# Designing a minibinder for a CheW-like domain

The target is a CheW-like domain-containing protein from Bacillota.

Target sequence: MAAQATTAANTAERLDDLHGRYLTFHMGKIVYGIELAHVLDIVNVPMITRVPGLPNYIKGIINLRGKVAPVIDVRLKFNQPERAYDDKTCIIVVSIRDMKVGLIVDSVVEVLTIDDSESSPPPDLGINSSDKYLKSIAKVEGRGVIMNIDCEKFFQNDLNPF

Starting binder sequence: PNSEEDLFEELKGPLSAIFKFAKYLFKKGGGDSEDVYKKAIKELEEDYGFDEDDELRRDIVETFFQFILLLFGPRR

Folding the sequences together gives this model.
């Protein structure tokens, strides 16, 4: 009885835990999160082939283990000043609608579980340019504020960018 | 020999042209994504001599076009 109830409870808790898990990363002094379920890989920045005429946050395309992946500079997507890449700069490879896209970030921090009680809706009128891409803002004991990105909003937020 | 990096460099112009063409068609409210893709490929064939039978070039172009749809396509 106890073992079966524990097993069922552990399975349900694992599914709930997967729901609240985030990969956190820096952009300047701000810490962002992205749901771990979207994350496929974290890699060093390879050579990027620039495609002219695109919005500046689309840095181009890369060879990701023999496959093409476009890359987005997250700082530029958030209308922040461009920053030279260094040895801490990473690409977070995410899956969105079965497509692999690289997100260039200042550095990766850690994977966290964020409890629903630690999260609030993002503000209606954003102070930061990134606020329109958020699903939530979390205040995590011992880590401060984490700005959780909604991947759908991040990729399809500009209805008429042309 | 054409490494993937050399091919990426060769395709920069055509990929930029696909983006501009797709942008124009989406702005006019033209068709679904498949229609836009077919028109973009036809433009590449006519203006750049693009060979659809080259699977590597096709993969690059298709991936890039799907990325354009993700960001700028009508379903969103």

All structures and binding outcomes here are computed by a model, not measured.

## A binder loop and the two contact helices

Problem: Binder G31 sits in a loop, with no steady target contact. What does G31→Y do?

Solution: Predicted binding is much stronger, and this design becomes the parent, the best so far, on which further changes are made. Y31 makes no steady contact either, so contacts do not explain the gain.

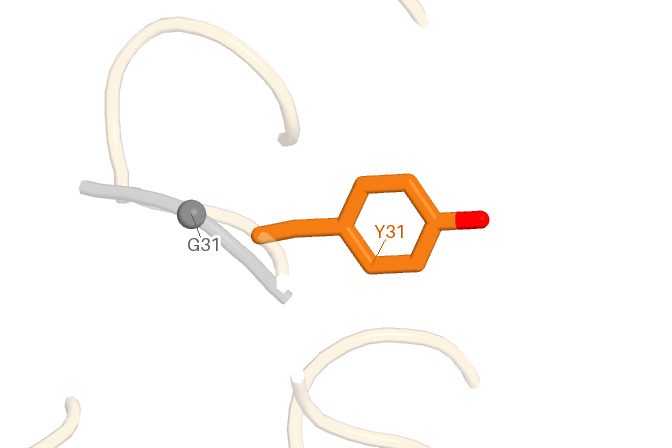
G31→Y, with no target residue near enough to draw; close-ups show old side chains gray, new ones orange and target residues blue. Throughout, dashed lines are the polar contacts of just the one model drawn; the text goes by what most predictions agree on, which may be fewer bonds.

Problem: In binder helix 3, I60 touches target V68, and L71 touches I58, I72 and F155. What follows from I60→P/L71→M?

Solution: The pair is predicted to be very harmful, and the parent stays. The model cannot place this binder reliably. Proline may disrupt the helix, though neither change is tested alone.

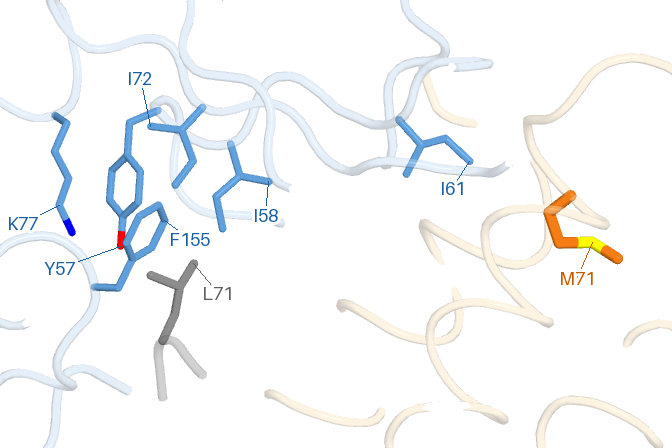
L71→M overlaid on the earlier pose, near target I58, I72 and F155.

Problem: F8, in binder helix 1, lies against target T49, I61, I62, N63 and V68. Does F8→Y matter?

Solution: The predicted effect is neutral, and the change is dropped. Y8 keeps the same partners, suggesting room for a hydroxyl but no benefit from it.

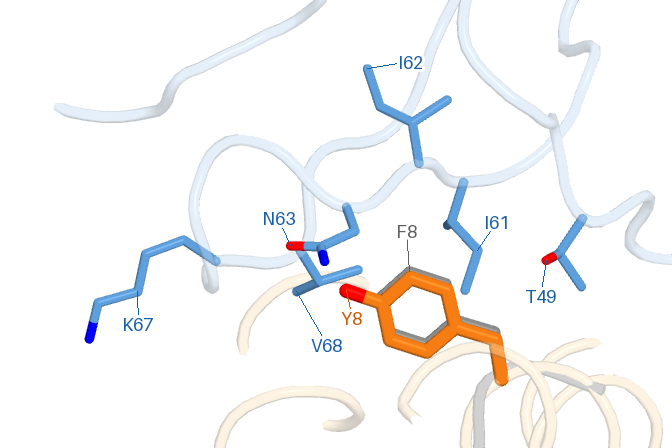
F8→Y beside target T49, I61, N63 and V68.

Problem: Binder E4 hydrogen-bonds to target N63 and touches G66, while loop residue E52 has no steady contact. How does E4→L/E52→P fare?

Solution: It is predicted to strengthen binding and becomes the parent. L4 rests on target N63 and G66, binder E5 takes over hydrogen bonding to N63, and P52 stays clear of the target. Either better packing or a stiffer loop could be responsible.

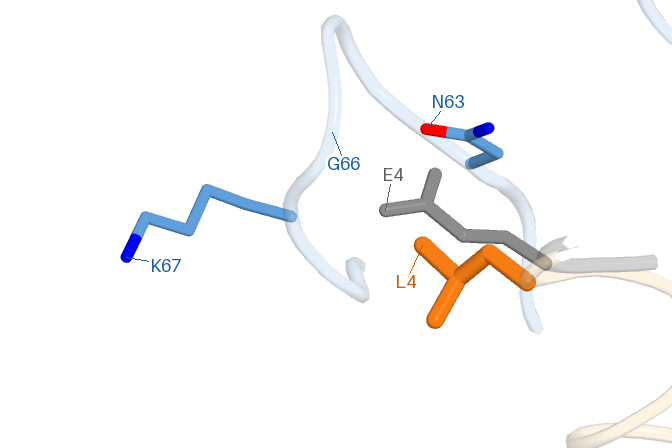
E4→L beside target N63, G66 and K67.

Problem: Binder L4 touches target N63 and G66, and F19 covers the target's G53, L54 and P55 loop. What about L4→F/F19→I?

Solution: Predicted binding is much weaker, so the parent stands. F4 keeps its partners, but binder E5 loses N63. I19 touches target L54 and F162 while leaving G53 and P55. A flat ring may fit this loop better, although F4 could share the blame.

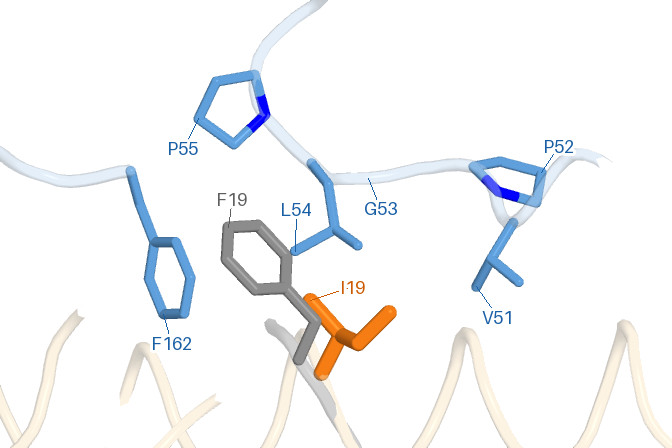
F19→I near target G53, L54, P55 and F162.

## The edges of the interface

Problem: Binder K12 touches target P52, and L70 meets I96, R97 and F155. What comes of K12→R/L70→T?

Solution: The pair is predicted to be harmless, without displacing the parent. R12 adds target T49 and a hydrogen bond to the R50 backbone, while the smaller T70 touches only M99. Gain and loss may cancel, or both may be minor.

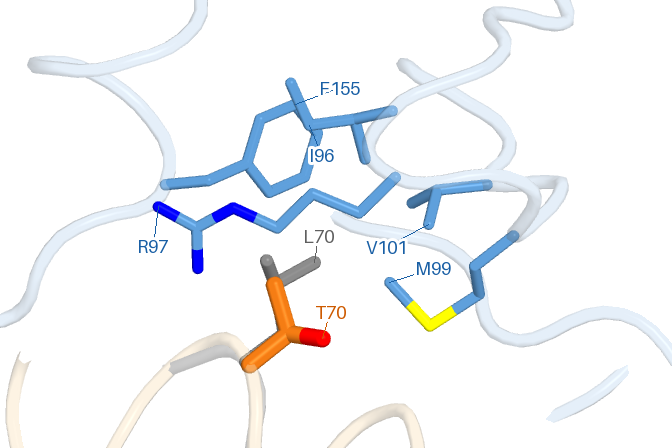
L70→T near target I96, R97, M99 and F155.

Problem: Binder K27, in helix 1, grazes target F162. Does K27→S make a difference?

Solution: Predicted binding is about the same, and the parent is kept. S27 has no steady contact, so the lysine's light touch probably contributes little.

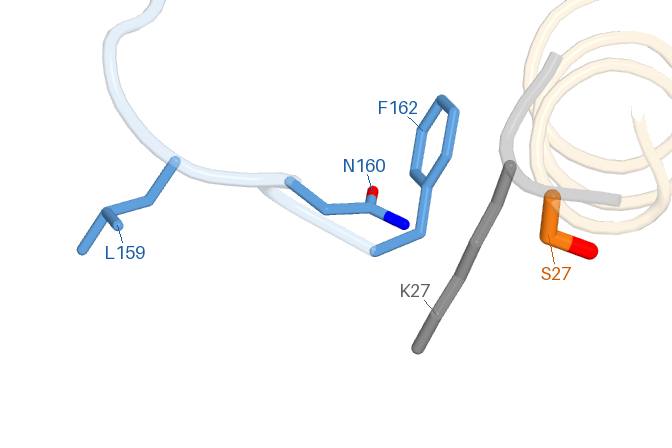
K27→S near target L159, N160 and F162.

Problem: Binder K27 still brushes target F162, and loop residue G73 has no steady partner. How about K27→W/G73→T?

Solution: The predicted effect is neutral, leaving the parent in place. W27 lies on target P161 and F162, and T73 hydrogen-bonds to R97. However, binder F19, K23 and F64 lose contacts, which may offset these additions.

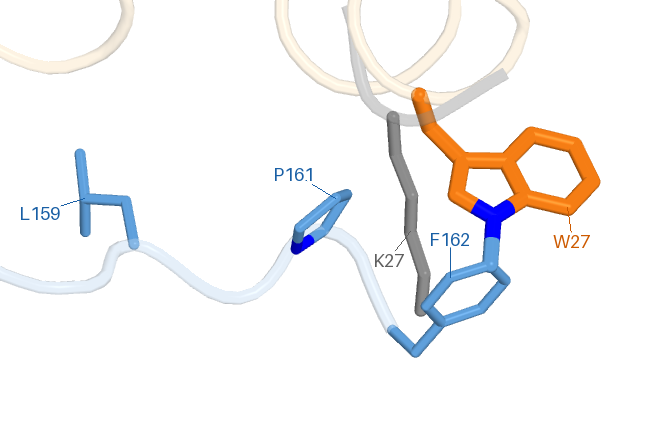
K27→W beside target L159, P161 and F162.

## The target's strands and flanking loops

Problem: Binder I60 and T63 both rest on target V68. What happens with I60→R/T63→L?

Solution: This is predicted to weaken binding greatly and is discarded. No reliable bound arrangement emerges. A charged arginine may suit the nonpolar valine poorly. Both designs replacing I60 lose their placement, though each carries another change.

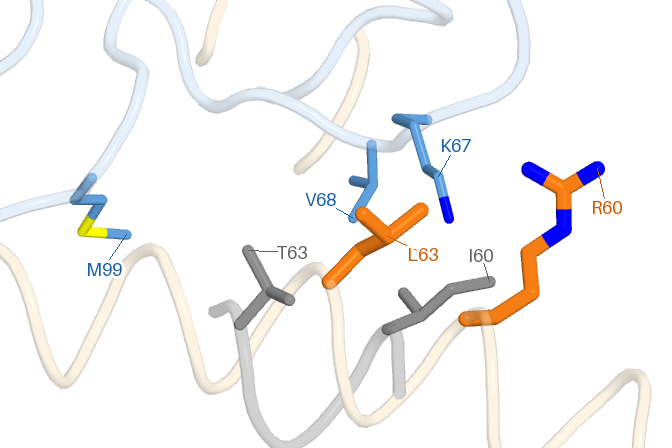
I60→R/T63→L overlaid on the earlier pose, near target K67, V68 and M99.

Problem: Binder K27 skims target F162, while F67 sits among I58, P70, I72, M99 and V101. What does K27→L/F67→A do?

Solution: The predicted effect is strongly negative, and the parent remains. L27 touches target F162, but A67 reaches only P70. Since position 27 tolerates other replacements, the likely cause is the hydrophobic space vacated by the ring.

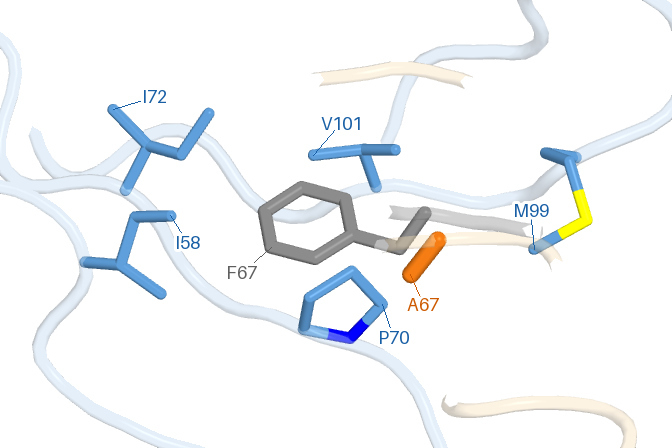
F67→A amid target I58, P70, I72, M99 and V101.

Problem: Binder K12 leans on target P52. What is the effect of K12→L?

Solution: It is predicted to be harmless and is not adopted. L12 touches target T49, V51 and P52, while binder S16 and F64 lose contacts. Position 12 apparently does not need a charge.

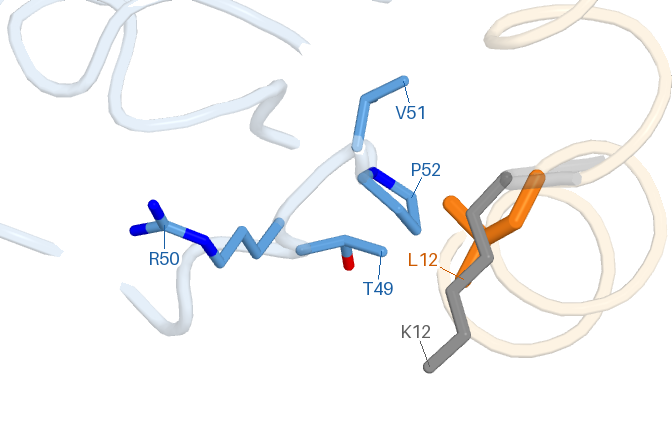
K12→L beside target T49, V51 and P52.

Problem: Binder L71 contacts target I58, I72 and F155, and F72 contacts P55 and I58. How does L71→R/F72→Y turn out?

Solution: Predicted binding is weaker, so the parent holds. R71 hydrogen-bonds to target Y57 and touches N157, but brings its positive charge near K77. Y72 shifts to target F162. Repulsion, lost hydrophobic packing or both may be responsible.

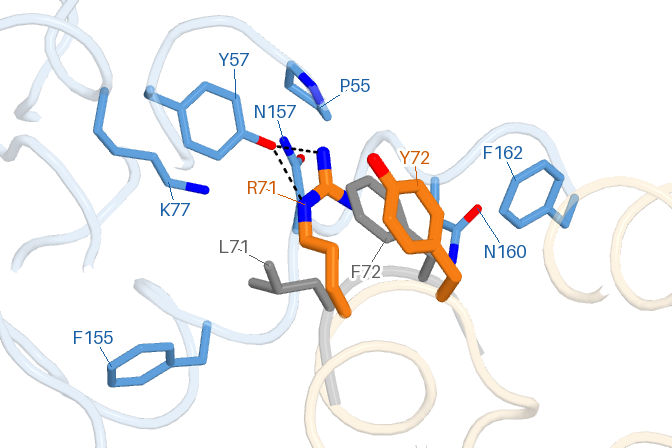
L71→R/F72→Y near target P55, Y57, K77 and F162.

Problem: Binder F8 spans target T49, I61 to N63 and V68, and L15 touches V51. What follows from F8→W/L15→F?

Solution: The pair is predicted to be very harmful and is set aside. W8 lies on target T49, V51 and I61, F15 has no steady contact, and binder E5 loses N63. The larger side chains may push helix 1 out of position.

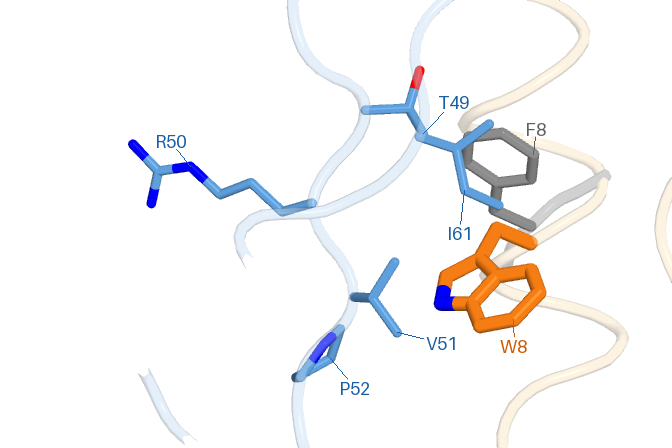
F8→W near target T49, V51 and I61, with the old binder overlaid on the new pose.

Problem: Binder F8 occupies that same patch around target I61, and K23 touches F162. What about F8→A/K23→F?

Solution: Predicted binding hardly moves, and the parent carries on. A8 retains only target T49 and I61, binder L4 picks up V68, and F23 meets L159 and P161. Either the ring at position 8 is dispensable or the new contacts compensate.

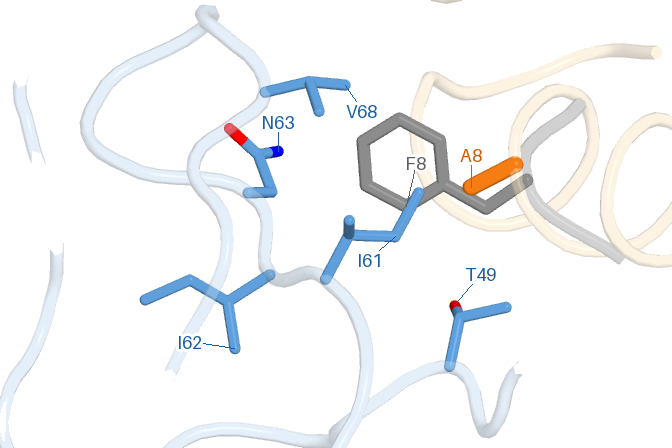
F8→A near target T49, I61 and V68.

Problem: Binder E5 touches target M47 and hydrogen-bonds to N63, while F72 rests on P55 and I58. What does E5→H/F72→I bring?

Solution: The predicted effect is negative, so neither change is kept. H5 retains only target M47, and I72 trades its partners for L159. Losing either the hydrogen bond or the ring's packing could account for this.

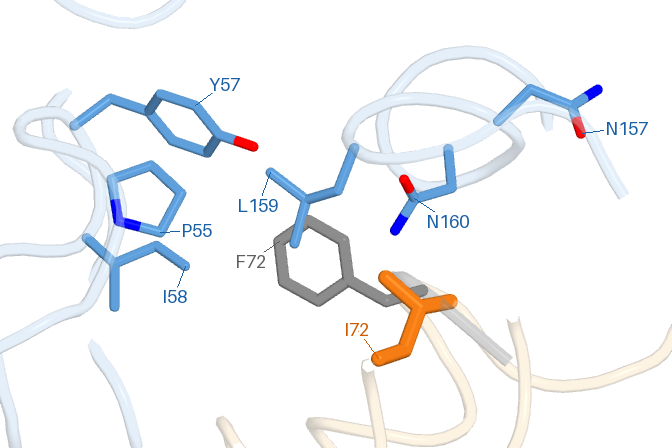
F72→I near target P55, I58 and L159.

## Around target P52 and the hydrophobic patches

Problem: Binder G13, in helix 1, has no steady contact, and F19 covers target G53, L54 and P55. How does G13→Y/F19→Y fare?

Solution: The pair is predicted to be helpful and becomes the parent. Y13 reaches target P52, and Y19 keeps the loop while adding F162. Binder I68 also meets F162, and F72 forms a backbone-to-backbone hydrogen bond with it. A better hold on the target's last residue may explain the gain, as may replacing a flexible helical glycine.

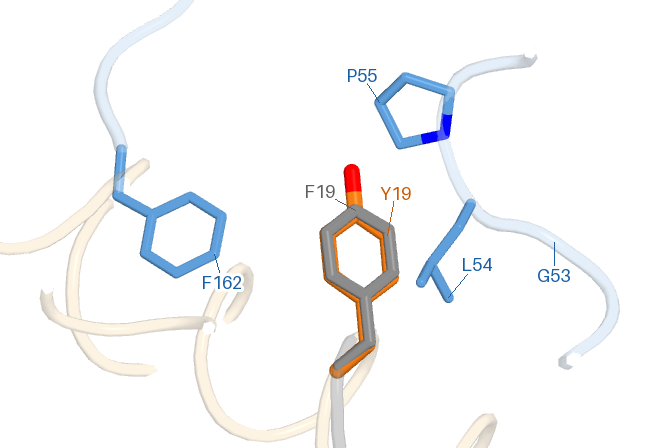
F19→Y beside target G53, L54, P55 and F162.

Problem: Binder S16 touches target P52 and hydrogen-bonds to its backbone. Does S16→A matter?

Solution: The predicted effect is neutral, and the parent keeps its serine. A16 still touches P52, so the lost hydrogen bond seems to be worth little.

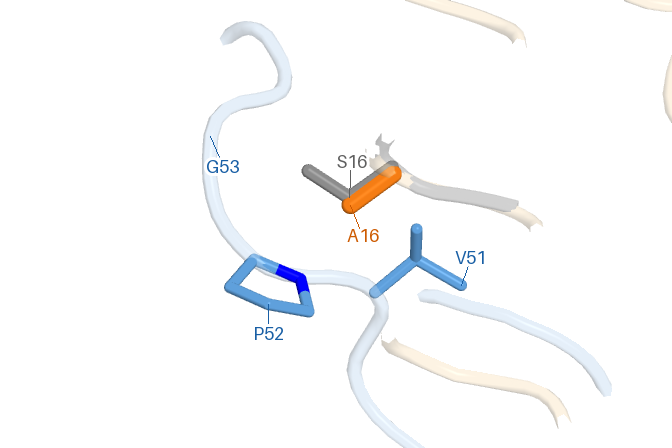
S16→A beside target V51, P52 and G53.

Problem: Binder Y13 lies on target P52, and L71 on I58, I72 and F155. What comes of Y13→Q/L71→A?

Solution: The pair is predicted to be harmless, and the parent stays. Q13 only grazes target P52, and A71 only grazes F155 and N157. Neither larger side chain appears essential, so the earlier setback with R71 probably owes more to its charge or to the accompanying Y72 than to losing leucine.

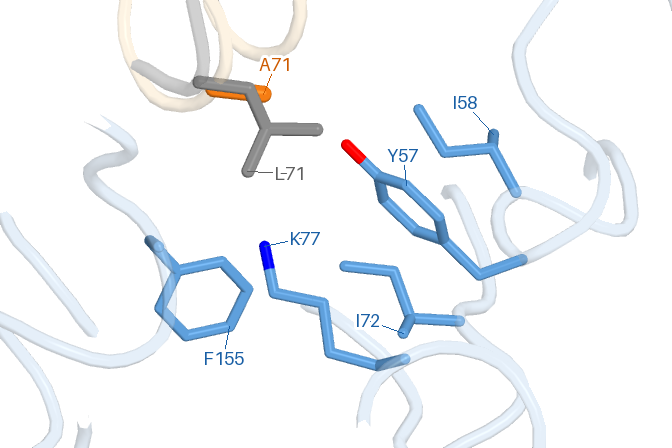
L71→A near target I58, I72 and F155.

Problem: Binder F8 still contacts target T49, I61, I62, N63 and V68. What does F8→M do?

Solution: Predicted binding is essentially unchanged, and the change is not carried forward. M8 reaches the same partners, suggesting that a flexible nonpolar chain can stand in for the ring.

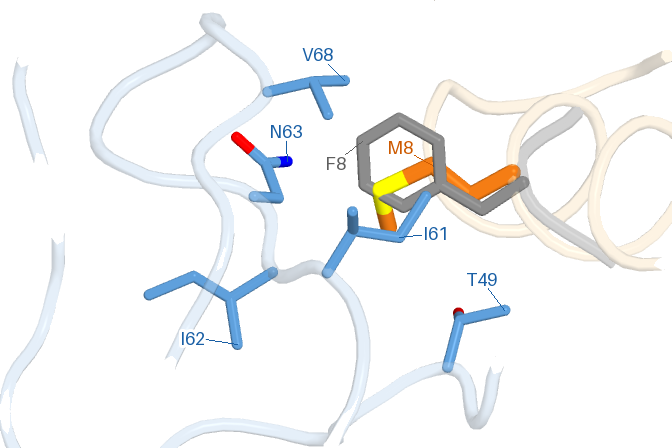
F8→M beside target T49, I61, N63 and V68.

## What the target asks of a binder

The best design carries E4→L/G13→Y/F19→Y/G31→Y/E52→P. Its interface is modelled with confidence, and its predicted binding is much stronger than the starting design's.

Final binder sequence: PNSLEDLFEELKYPLSAIYKFAKYLFKKGGYDSEDVYKKAIKELEEDYGFDPDDELRRDIVETFFQFILLLFGPRR

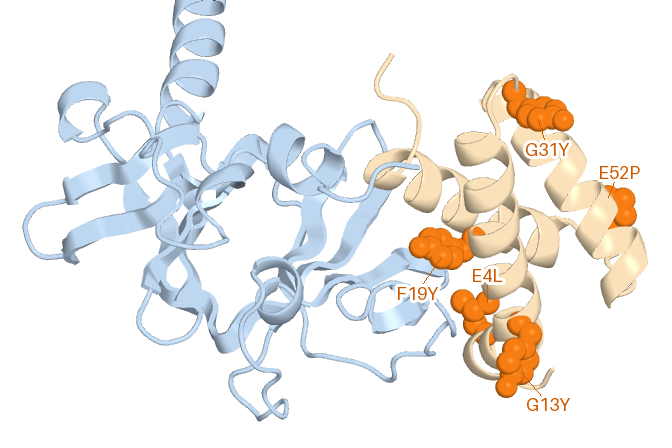
The final complex, with the target pale blue, the binder pale orange and side chains that differ from the start as orange spheres.

The predictions favor a largely hydrophobic face formed by binder helices 1 and 3. They point to F67 in the patch around target P70 and I72, I60 against V68, an aromatic residue at 19 over G53 to P55, and F72 by P55, I58 and F162. They also favor L4 near target G66, with E5 bonded to N63. This evidence comes from paired changes, so each assignment is an inference. Y31 alone brings a large predicted gain, which target contacts do not explain.

Binder position 8 accepts phenylalanine, tyrosine or methionine, and positions 12, 16 and 27 tolerate substitution, with extra contacts at 12 and 27 bringing no predicted gain. The predictions argue against proline or arginine at 60, shrinking F67, enlarging positions 8 and 15 together, and placing a positive charge near target K77.